User: What chemical problem does this site on an IS110 family transposase from Lactobacillales pose for an antibody Fv?

Target: MRVVFGIDVSKVSSEVAILVNGEKVHNYTMSNDAIGFARLLGDLKTVHKPEIIFEATGVYSRRLQSFLDEHG

Starting design: VH: EVQLVESGGGLVQPGGSLRLSCAASGFTFSEYNMSWVRQAPGKGLEWVSVIEVDGSTNYADSVKGRFTISRHNSKNTLYLQMNSLRAEDTAVYYCARIDLALDVWGQGTTVTVSS VL: DIVMTQSPSFLSASVGDRVTITCRASQGVSSAFLAWYQQKPGKAPKLLIYAAKMLESGVPSRFSGSGSGTEFTLTISSLQPEDFATYYCQQTYSGLPQTFGQGTKLEIK

A model of the two together, with the target as the first chain:
């Protein structure tokens, strides 16, 4: 089983899609702050060996990347 | 192949203690969140506790403060320490592996709390 | 806590029937973390469906799952003798108590 989080990062929010074996099973919008990042971390901790793919780069993704690095 | 085997169930008086063990084999135990689920005679499934890969834990309100989940990764073993047991704790106790859902279950071990 | 309520609690049906079991959550549940289990008397539960609609390996294709938000369904398209069992839904998000529905007992008519 393969679980992928596709994250499209924008200035104030990000779109999260959860794919299981290549099929999207859920998606949501999260704020790019501690509240939104905590929700994403909770989702990731539920999943065995999750993969994360960012669909946007640059300054907007740095905050999310730093949060994920800090929490493993 | 992939297998979970519970042990440690038995008959115990109210107020007593018991420790359940769950031996894991056929997979990398340290990489998975693990759960205890119980089922009272003739009743439905009740989630009891979870221990995550990072060691964090959570409990059902009905057992919080009395039960402690733990794991020993080098021994491939999950534990449930049950203290201050009550008649309503009488159930079959299952250990289960979590991978989005409870994809592997043991056969269960029976705990009976009776005077 | 998310309360998971199944309907019906008891169902009598014949071999060959199409059966639908509903699970309602007291608040929204991510479809990624909704599961269905089958349990036969004296046996441990068995995973049927994960992520609301994904069929576990080895589970017959007559089983399917659907739904999102607060309402999810398990469907058996043509009931077989071995399908008489009790069925449970569960929300599996580890940030909350991973509660089960109360169960649906499916018996032969």
């Amino acid at each position: 089983m393969r679980v992928v989080f596709g994250i499209d990062v924008s200035k104030v929010s990000s779109e999260v899609a959860i794919l299981v074996n290549g099929e999207k099973v859920h998606n949501y919008t999260m704020s790019n702050d501690a509240i939104g990042f905590a929700r994403l971390l909770g989702d990731l901790k539920t999943v065995h060996k999750p993969e994360i793919i960012f669909e946007a780069t640059g300054v907007y993704s740095r905050r999310l990347q730093s949060f994920l690095d800090e929490h493993g | 192949e992939v297998q979970l085997v519970e042990s440690g169930g038995g008959l115990v008086q109210p107020g007593g203690s018991l420790r359940l063990s769950c031996a894991a084999s056929g997979f990398t135990f340290s990489e998975y969140n693990m759960s205890w689920v119980r089922q009272a005679p003739g009743k439905g499934l009740e989630w009891v506790s979870v221990i995550e890969v990072d060691g964090s834990t959570n409990y059902a309100d009905s057992v919080k403060g009395r039960f402690t989940i733990s794991r020993h990764n080098s021994k491939n073993t999950l534990y449930l320490q049950m203290n201050s047991l009550r008649a309503e704790d009488t159930a079959v106790y299952y250990c289960a592996r979590i991978d989005l859902a409870l994809d592997v279950w043991g056969q269960g071990t029976t705990v009976t709390v009776s005077s | 806590d998310i309360v998971m309520t199944q309907s019906p609690s008891f169902l009598s049906a014949s071999v060959g029937d199409r059966v639908t079991i509903t699970c309602r959550a007291s608040q929204g549940v991510s479809s990624a973390f909704l599961a269905w289990y089958q349990q036969k008397p004296g046996k441990a539960p068995k995973l049927l469906i994960y992520a609301a609609k994904m069929l576990e390996s080895g589970v017959p294709s007559r089983f399917s799952g659907s739904g999102s938000g607060t309402e999810f369904t398990l469907t058996i398209s043509s009931l077989q003798p071995e399908d008489f069992a009790t069925y449970y839904c569960q929300q599996t998000y580890s940030g909350l108590p991973q509660t089960f529905g109360q169960g649906t007992k499916l018996e032969i008519k």

Advisor: It mixes greasy and charged surfaces. The target's strands carry I18, V20 and V25 near acidic E23, while a helix and the following loop present D43, K45, T46, H48 and K49. A binder has to cover hydrophobic groups without stranding polar ones. Every structure and binding verdict here comes from computation, not experiment. Numbering is sequential along each chain.

User: What does round 1 give, with heavy-chain N33A/D54Q and light-chain A51Y?

Advisor: The set is predicted to be deleterious, and the variant cannot be placed reliably. Heavy-chain N33 and D54 originally hold target K45 by a backbone hydrogen bond and a salt bridge. Losing these may hurt, as may a bulky ring at light-chain 51, beside target V25.

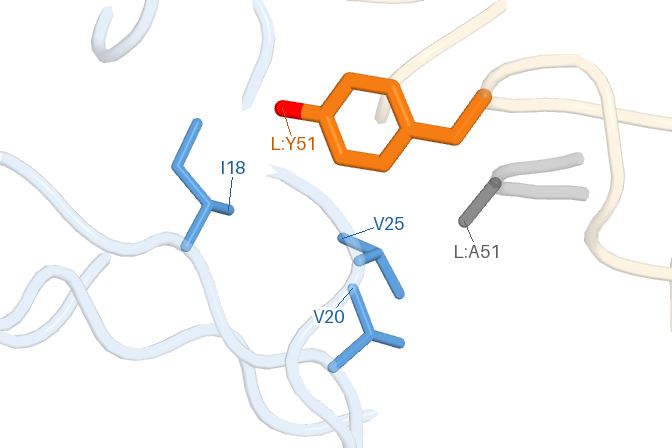
Light-chain A51Y near target I18, V20 and V25, with the old side chain gray, the new one orange and target residues blue. Here and below, any dashes link polar atoms that lie close in one sampled model; the text goes by what most predictions agree on, which may be fewer bonds.

User: Round 2 tries heavy-chain Y32A/D54Q and light-chain A32W/A51G. What happens?

Advisor: These are predicted to be strongly deleterious. No dependable pose emerges, but they remove the ring against target H48 and the charge facing K45. Tryptophan may also crowd target I18, and glycine offers V25 no side chain.

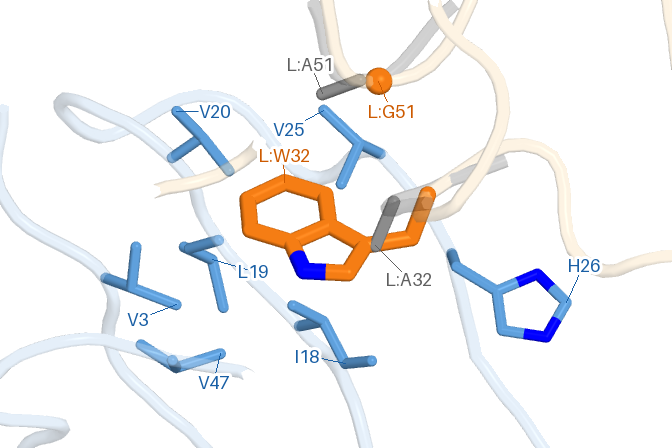
Light-chain A32W/A51G, laid onto the earlier pose, near target I18, V20 and V25.

User: And heavy-chain Y32G with light-chain Y93R/S94D?

Advisor: This too is predicted to be deleterious, with the placement uncertain. The tyrosines originally cover target H48, G42 and D43, and the serine hydrogen-bonds to T46. Losing both rings while adding charges beside the helix may be the cost.

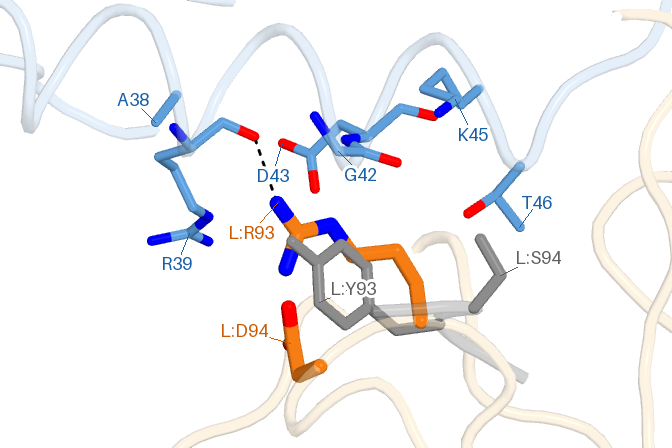
Light-chain Y93R/S94D near target G42, D43, K45 and T46.

User: What about light-chain S94V alone?

Advisor: It is predicted to be neutral. Valine keeps the backbone hydrogen bond to target T46 and trades the hydroxyl's bond for nonpolar contact with K45 and T46, apparently an even exchange. The starting design remains the running best.

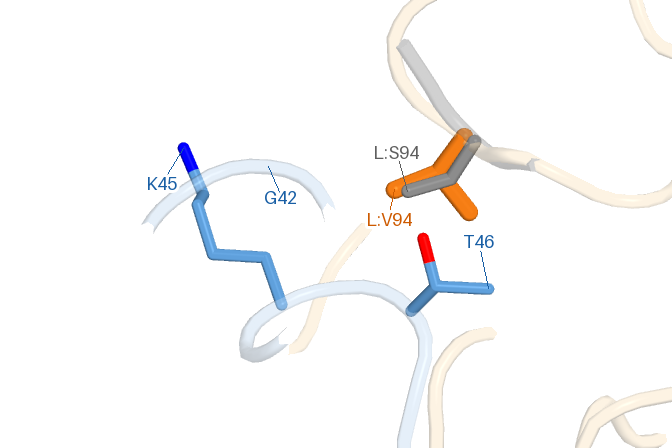
Light-chain S94V near target G42, K45 and T46.

User: Round 5 combines heavy-chain I98L with light-chain Y50V/S94V. How does it fare?

Advisor: The combination is predicted to be beneficial and becomes the running best. Heavy-chain 98 still only grazes target T46, and light-chain 50, in the framework, still meets M1. Heavy-chain D99 and L100 leave target M1, with D99 now bonding to the backbone of H48, while Y32 also gains a bond to H48. That rearrangement may help, but no single replacement can take the credit.

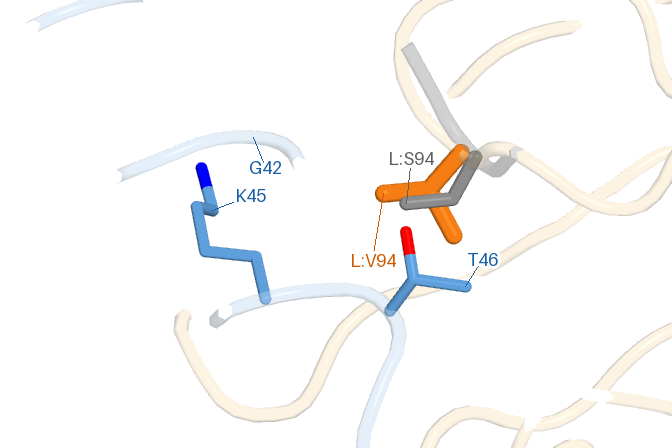
Light-chain S94V beside target K45 and T46.

User: From there, what of heavy-chain N33Y/L100D with light-chain S31G/F33V?

Advisor: They are predicted to be strongly deleterious, and no trustworthy pose is found. Heavy-chain L100 lies among target V3, V20 and V47, a probably costly place to bury a charge. The variant also removes the asparagine bonded to target K45 and the ring covering D43 and T46.

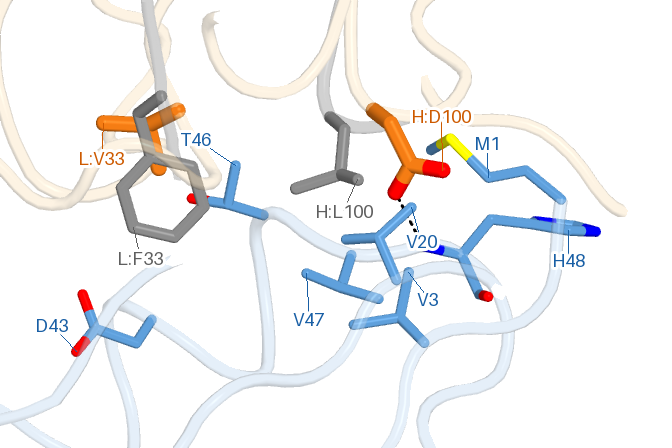
Heavy-chain L100D and light-chain F33V near target V3, V20, D43, T46 and V47.

User: And heavy-chain D99V by itself?

Advisor: That replacement is predicted to be deleterious. Valine still touches target H48 but loses the hydrogen bond to its backbone. The bonds from heavy-chain E31 to target H48 and heavy-chain L100 to target T46 go too, suggesting that this CDR-H3 aspartate organizes a polar network.

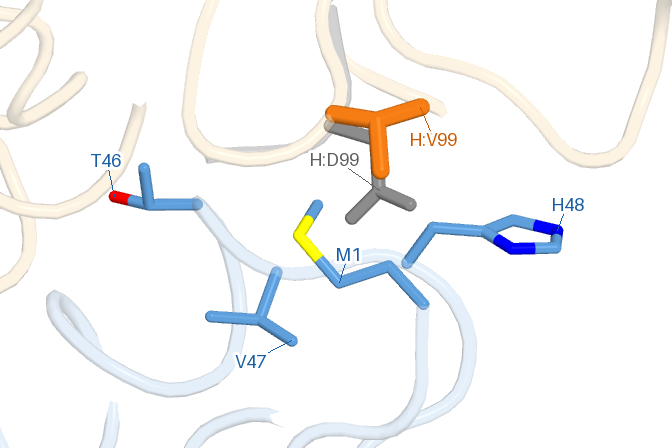
Heavy-chain D99V near target T46, V47 and H48.

User: Round 8 has heavy-chain Y32W/D54A and light-chain V94N. What follows?

Advisor: Together they are predicted to be deleterious. Tryptophan rests against target H48 without tyrosine's hydrogen bond, alanine drops a salt bridge to K45, and asparagine keeps T46 but loses K45. Weaker engagement of both basic residues is a plausible cause.

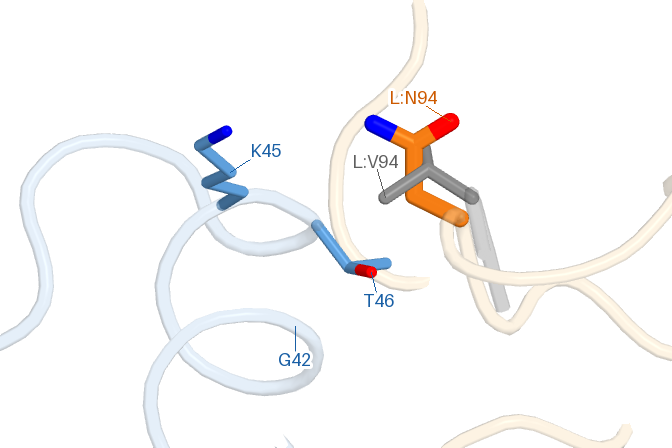
Light-chain V94N near target G42, K45 and T46.

User: How about heavy-chain E31N/E52G with light-chain Y93D?

Advisor: The trio is predicted to be deleterious. The heavy chain gives up salt bridges to target K49 and K45. The new light-chain aspartate bonds to target T46 but sits near D43, where like charges probably repel.

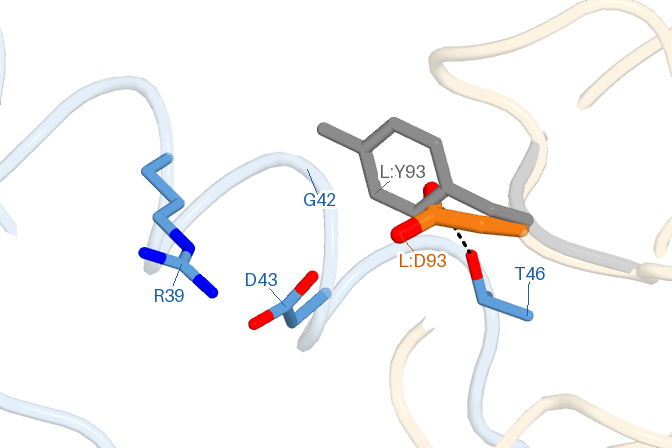
Light-chain Y93D near target G42, D43 and T46.

User: What does light-chain S31F/F33Y/E56Y do?

Advisor: It is predicted to be strongly deleterious. Light-chain Y33 adds a hydrogen bond to target D43, while F31 only skims the target and Y56 makes no lasting contact. Contacts with target V3 and E23 slip elsewhere, but these changes hardly explain so large a drop.

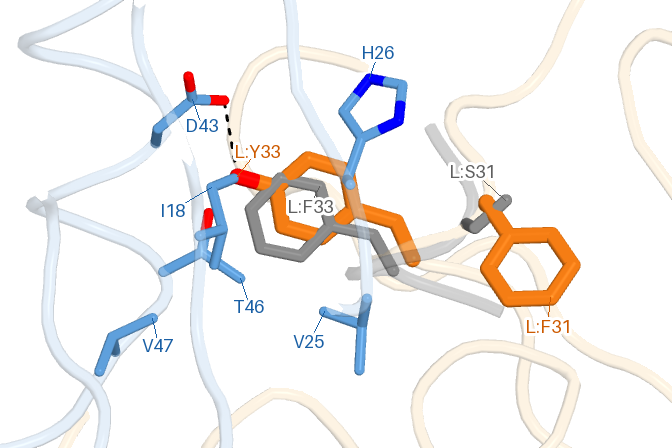
Light-chain F33Y/S31F near target V25, H26, D43 and T46.

User: And heavy-chain Y32H with light-chain F33Y/L55I?

Advisor: This set is predicted to be deleterious. Histidine preserves both interactions with target H48, the new tyrosine again bonds to D43, and isoleucine stays marginal beside M1. The contacts do not explain the loss, though light-chain F33Y is common to both rounds.

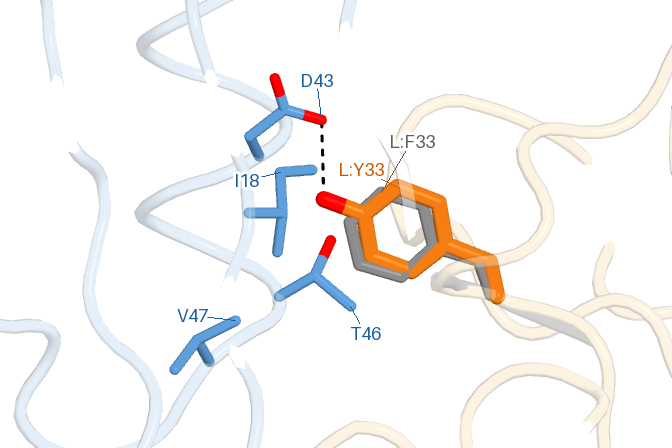
Light-chain F33Y near target D43, T46 and V47.

User: Round 12 is heavy-chain L100G alone. What is the outcome?

Advisor: Glycine is predicted to be beneficial and joins the running best. Leucine's contacts with target V3, V20 and V47 vanish, while the main-chain hydrogen bond to T46 stays. Lost contacts cannot explain a gain, but glycine may relieve crowding or let CDR-H3 bend more comfortably.

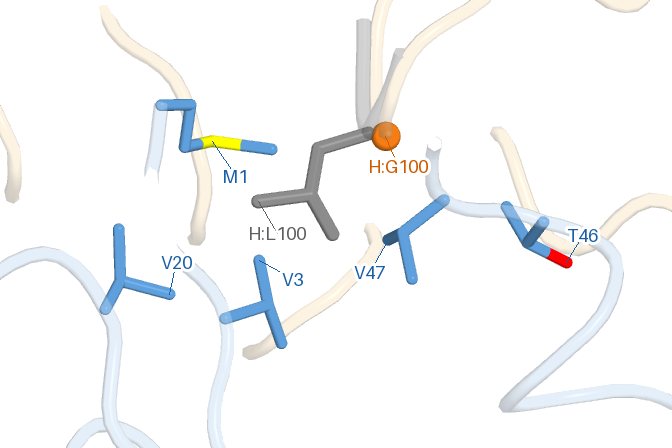
Heavy-chain L100G near target V3, V20, T46 and V47.

User: What about heavy-chain G100L with light-chain M54F/Y93N?

Advisor: These are predicted to be strongly deleterious. Leucine returns against target V3 and V47, undoing the previous gain. Asparagine swaps the ring's coverage of the target helix for a bond to D43. Phenylalanine adds target M1 to methionine's contacts, but light-chain A51 and K53 lose target V25.

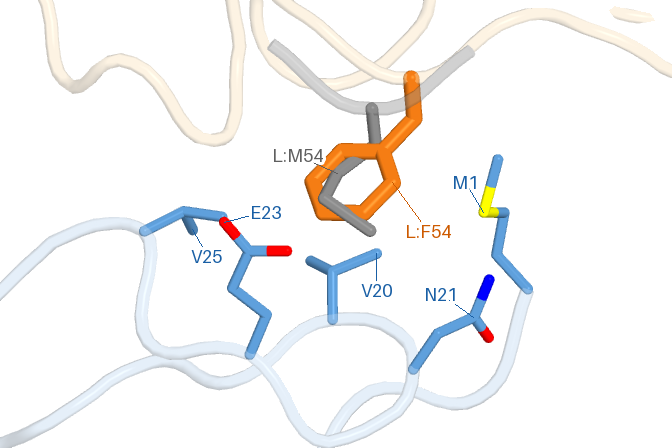
Light-chain M54F near target M1, V20, E23 and V25.

User: And heavy-chain E52L with light-chain V50Y/M54F/T92A?

Advisor: The four are predicted to be beneficial and carry forward into the running best. The restored light-chain Y50 touches target M1 and V20 and hydrogen-bonds to N21, while light-chain F54 spans target V20, N21, E23 and V25. Leucine trades a salt bridge for nonpolar contact with target K45, and alanine remains peripheral to T46. The two rings may cover the strands better, although neither is tested alone.

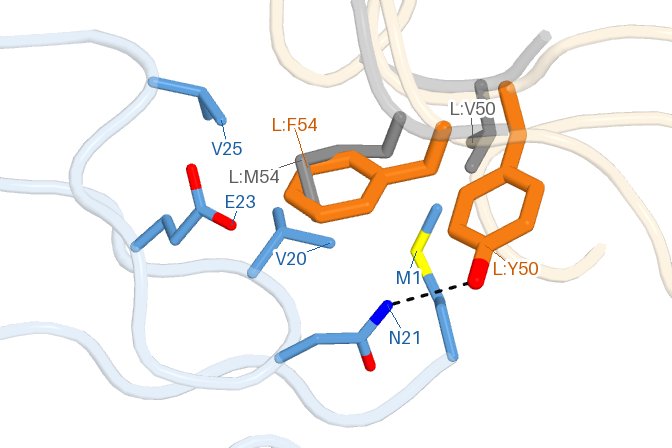
Light-chain M54F/V50Y near target M1, V20, N21, E23 and V25.

User: Round 15 tries light-chain F33N/Y50M/V94D. How does it go?

Advisor: It is predicted to be strongly deleterious, leaving no reliable pose. One ring is removed from target D43, T46 and V47, and another from M1, V20 and N21. A charge also replaces the valine against target K45 and T46. Reduced hydrophobic coverage is a reasonable guess at the cause.

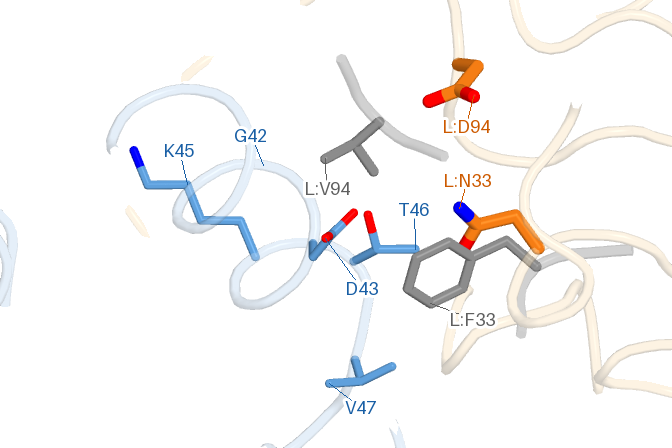
Light-chain V94D/F33N, laid onto the earlier pose, near target D43, K45, T46 and V47.

User: What of heavy-chain G100M with light-chain S30R/F54Q/Y93G?

Advisor: The set is predicted to be deleterious. Methionine reaches target M1, V3, V20 and V47, and arginine forms a salt bridge with D43, though close to positive R39. Glutamine bonds to target E23 but abandons V20 and N21, and glycine uncovers G42 and D43. Losing two rings and refilling heavy-chain 100 may outweigh the new contacts.

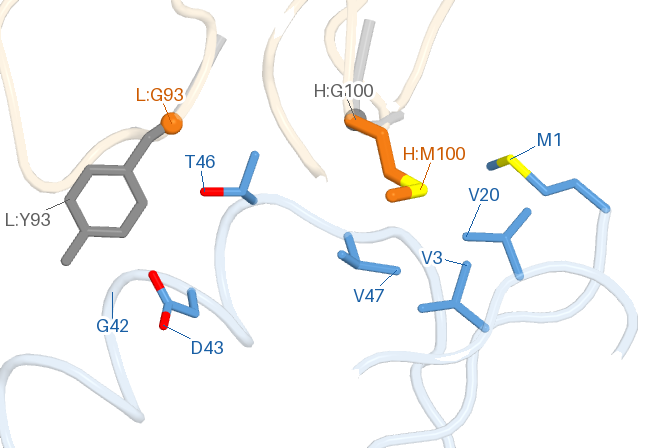
Heavy-chain G100M and light-chain Y93G near target V3, V20, G42, D43 and V47.

User: Which design is best overall?

Advisor: The one from round 14, carrying heavy-chain E52L/I98L/L100G and light-chain M54F/T92A/S94V. It is predicted to bind far better than the start, with moderate confidence in the modelled interface.

Final design: VH: EVQLVESGGGLVQPGGSLRLSCAASGFTFSEYNMSWVRQAPGKGLEWVSVILVDGSTNYADSVKGRFTISRHNSKNTLYLQMNSLRAEDTAVYYCARLDGALDVWGQGTTVTVSS VL: DIVMTQSPSFLSASVGDRVTITCRASQGVSSAFLAWYQQKPGKAPKLLIYAAKFLESGVPSRFSGSGSGTEFTLTISSLQPEDFATYYCQQAYVGLPQTFGQGTKLEIK

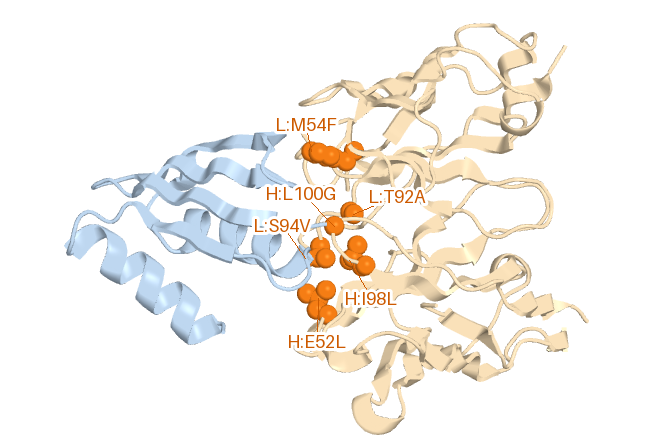
The whole final complex, target pale blue and binder pale orange, with side chains that differ from the start as orange spheres.

User: So what does this target want from a binder?

Advisor: At the target's helix end and loop, the predictions favor polar partners: heavy-chain E31 for K49, Y32 and D99 for H48, and N33 and D54 for K45, where heavy-chain 52 can be nonpolar. Glycine at heavy-chain 100 is preferred to leucine and keeps the backbone bond to target T46.

From the light chain, they favor rings: Y50 and F54 over the target's V20 region, and F33 and Y93 along its helix. Light-chain 94 accepts serine or valine, with its backbone bonded to target T46, and light-chain K53 pairs with target E23.

They disfavor losing heavy-chain D99 or putting leucine back at heavy-chain 100. On weaker evidence, from combined replacements only, they also disfavor removing heavy-chain D54, bulk at light-chain 32 or 51, tyrosine at light-chain 33, and acids at light-chain 93 or 94.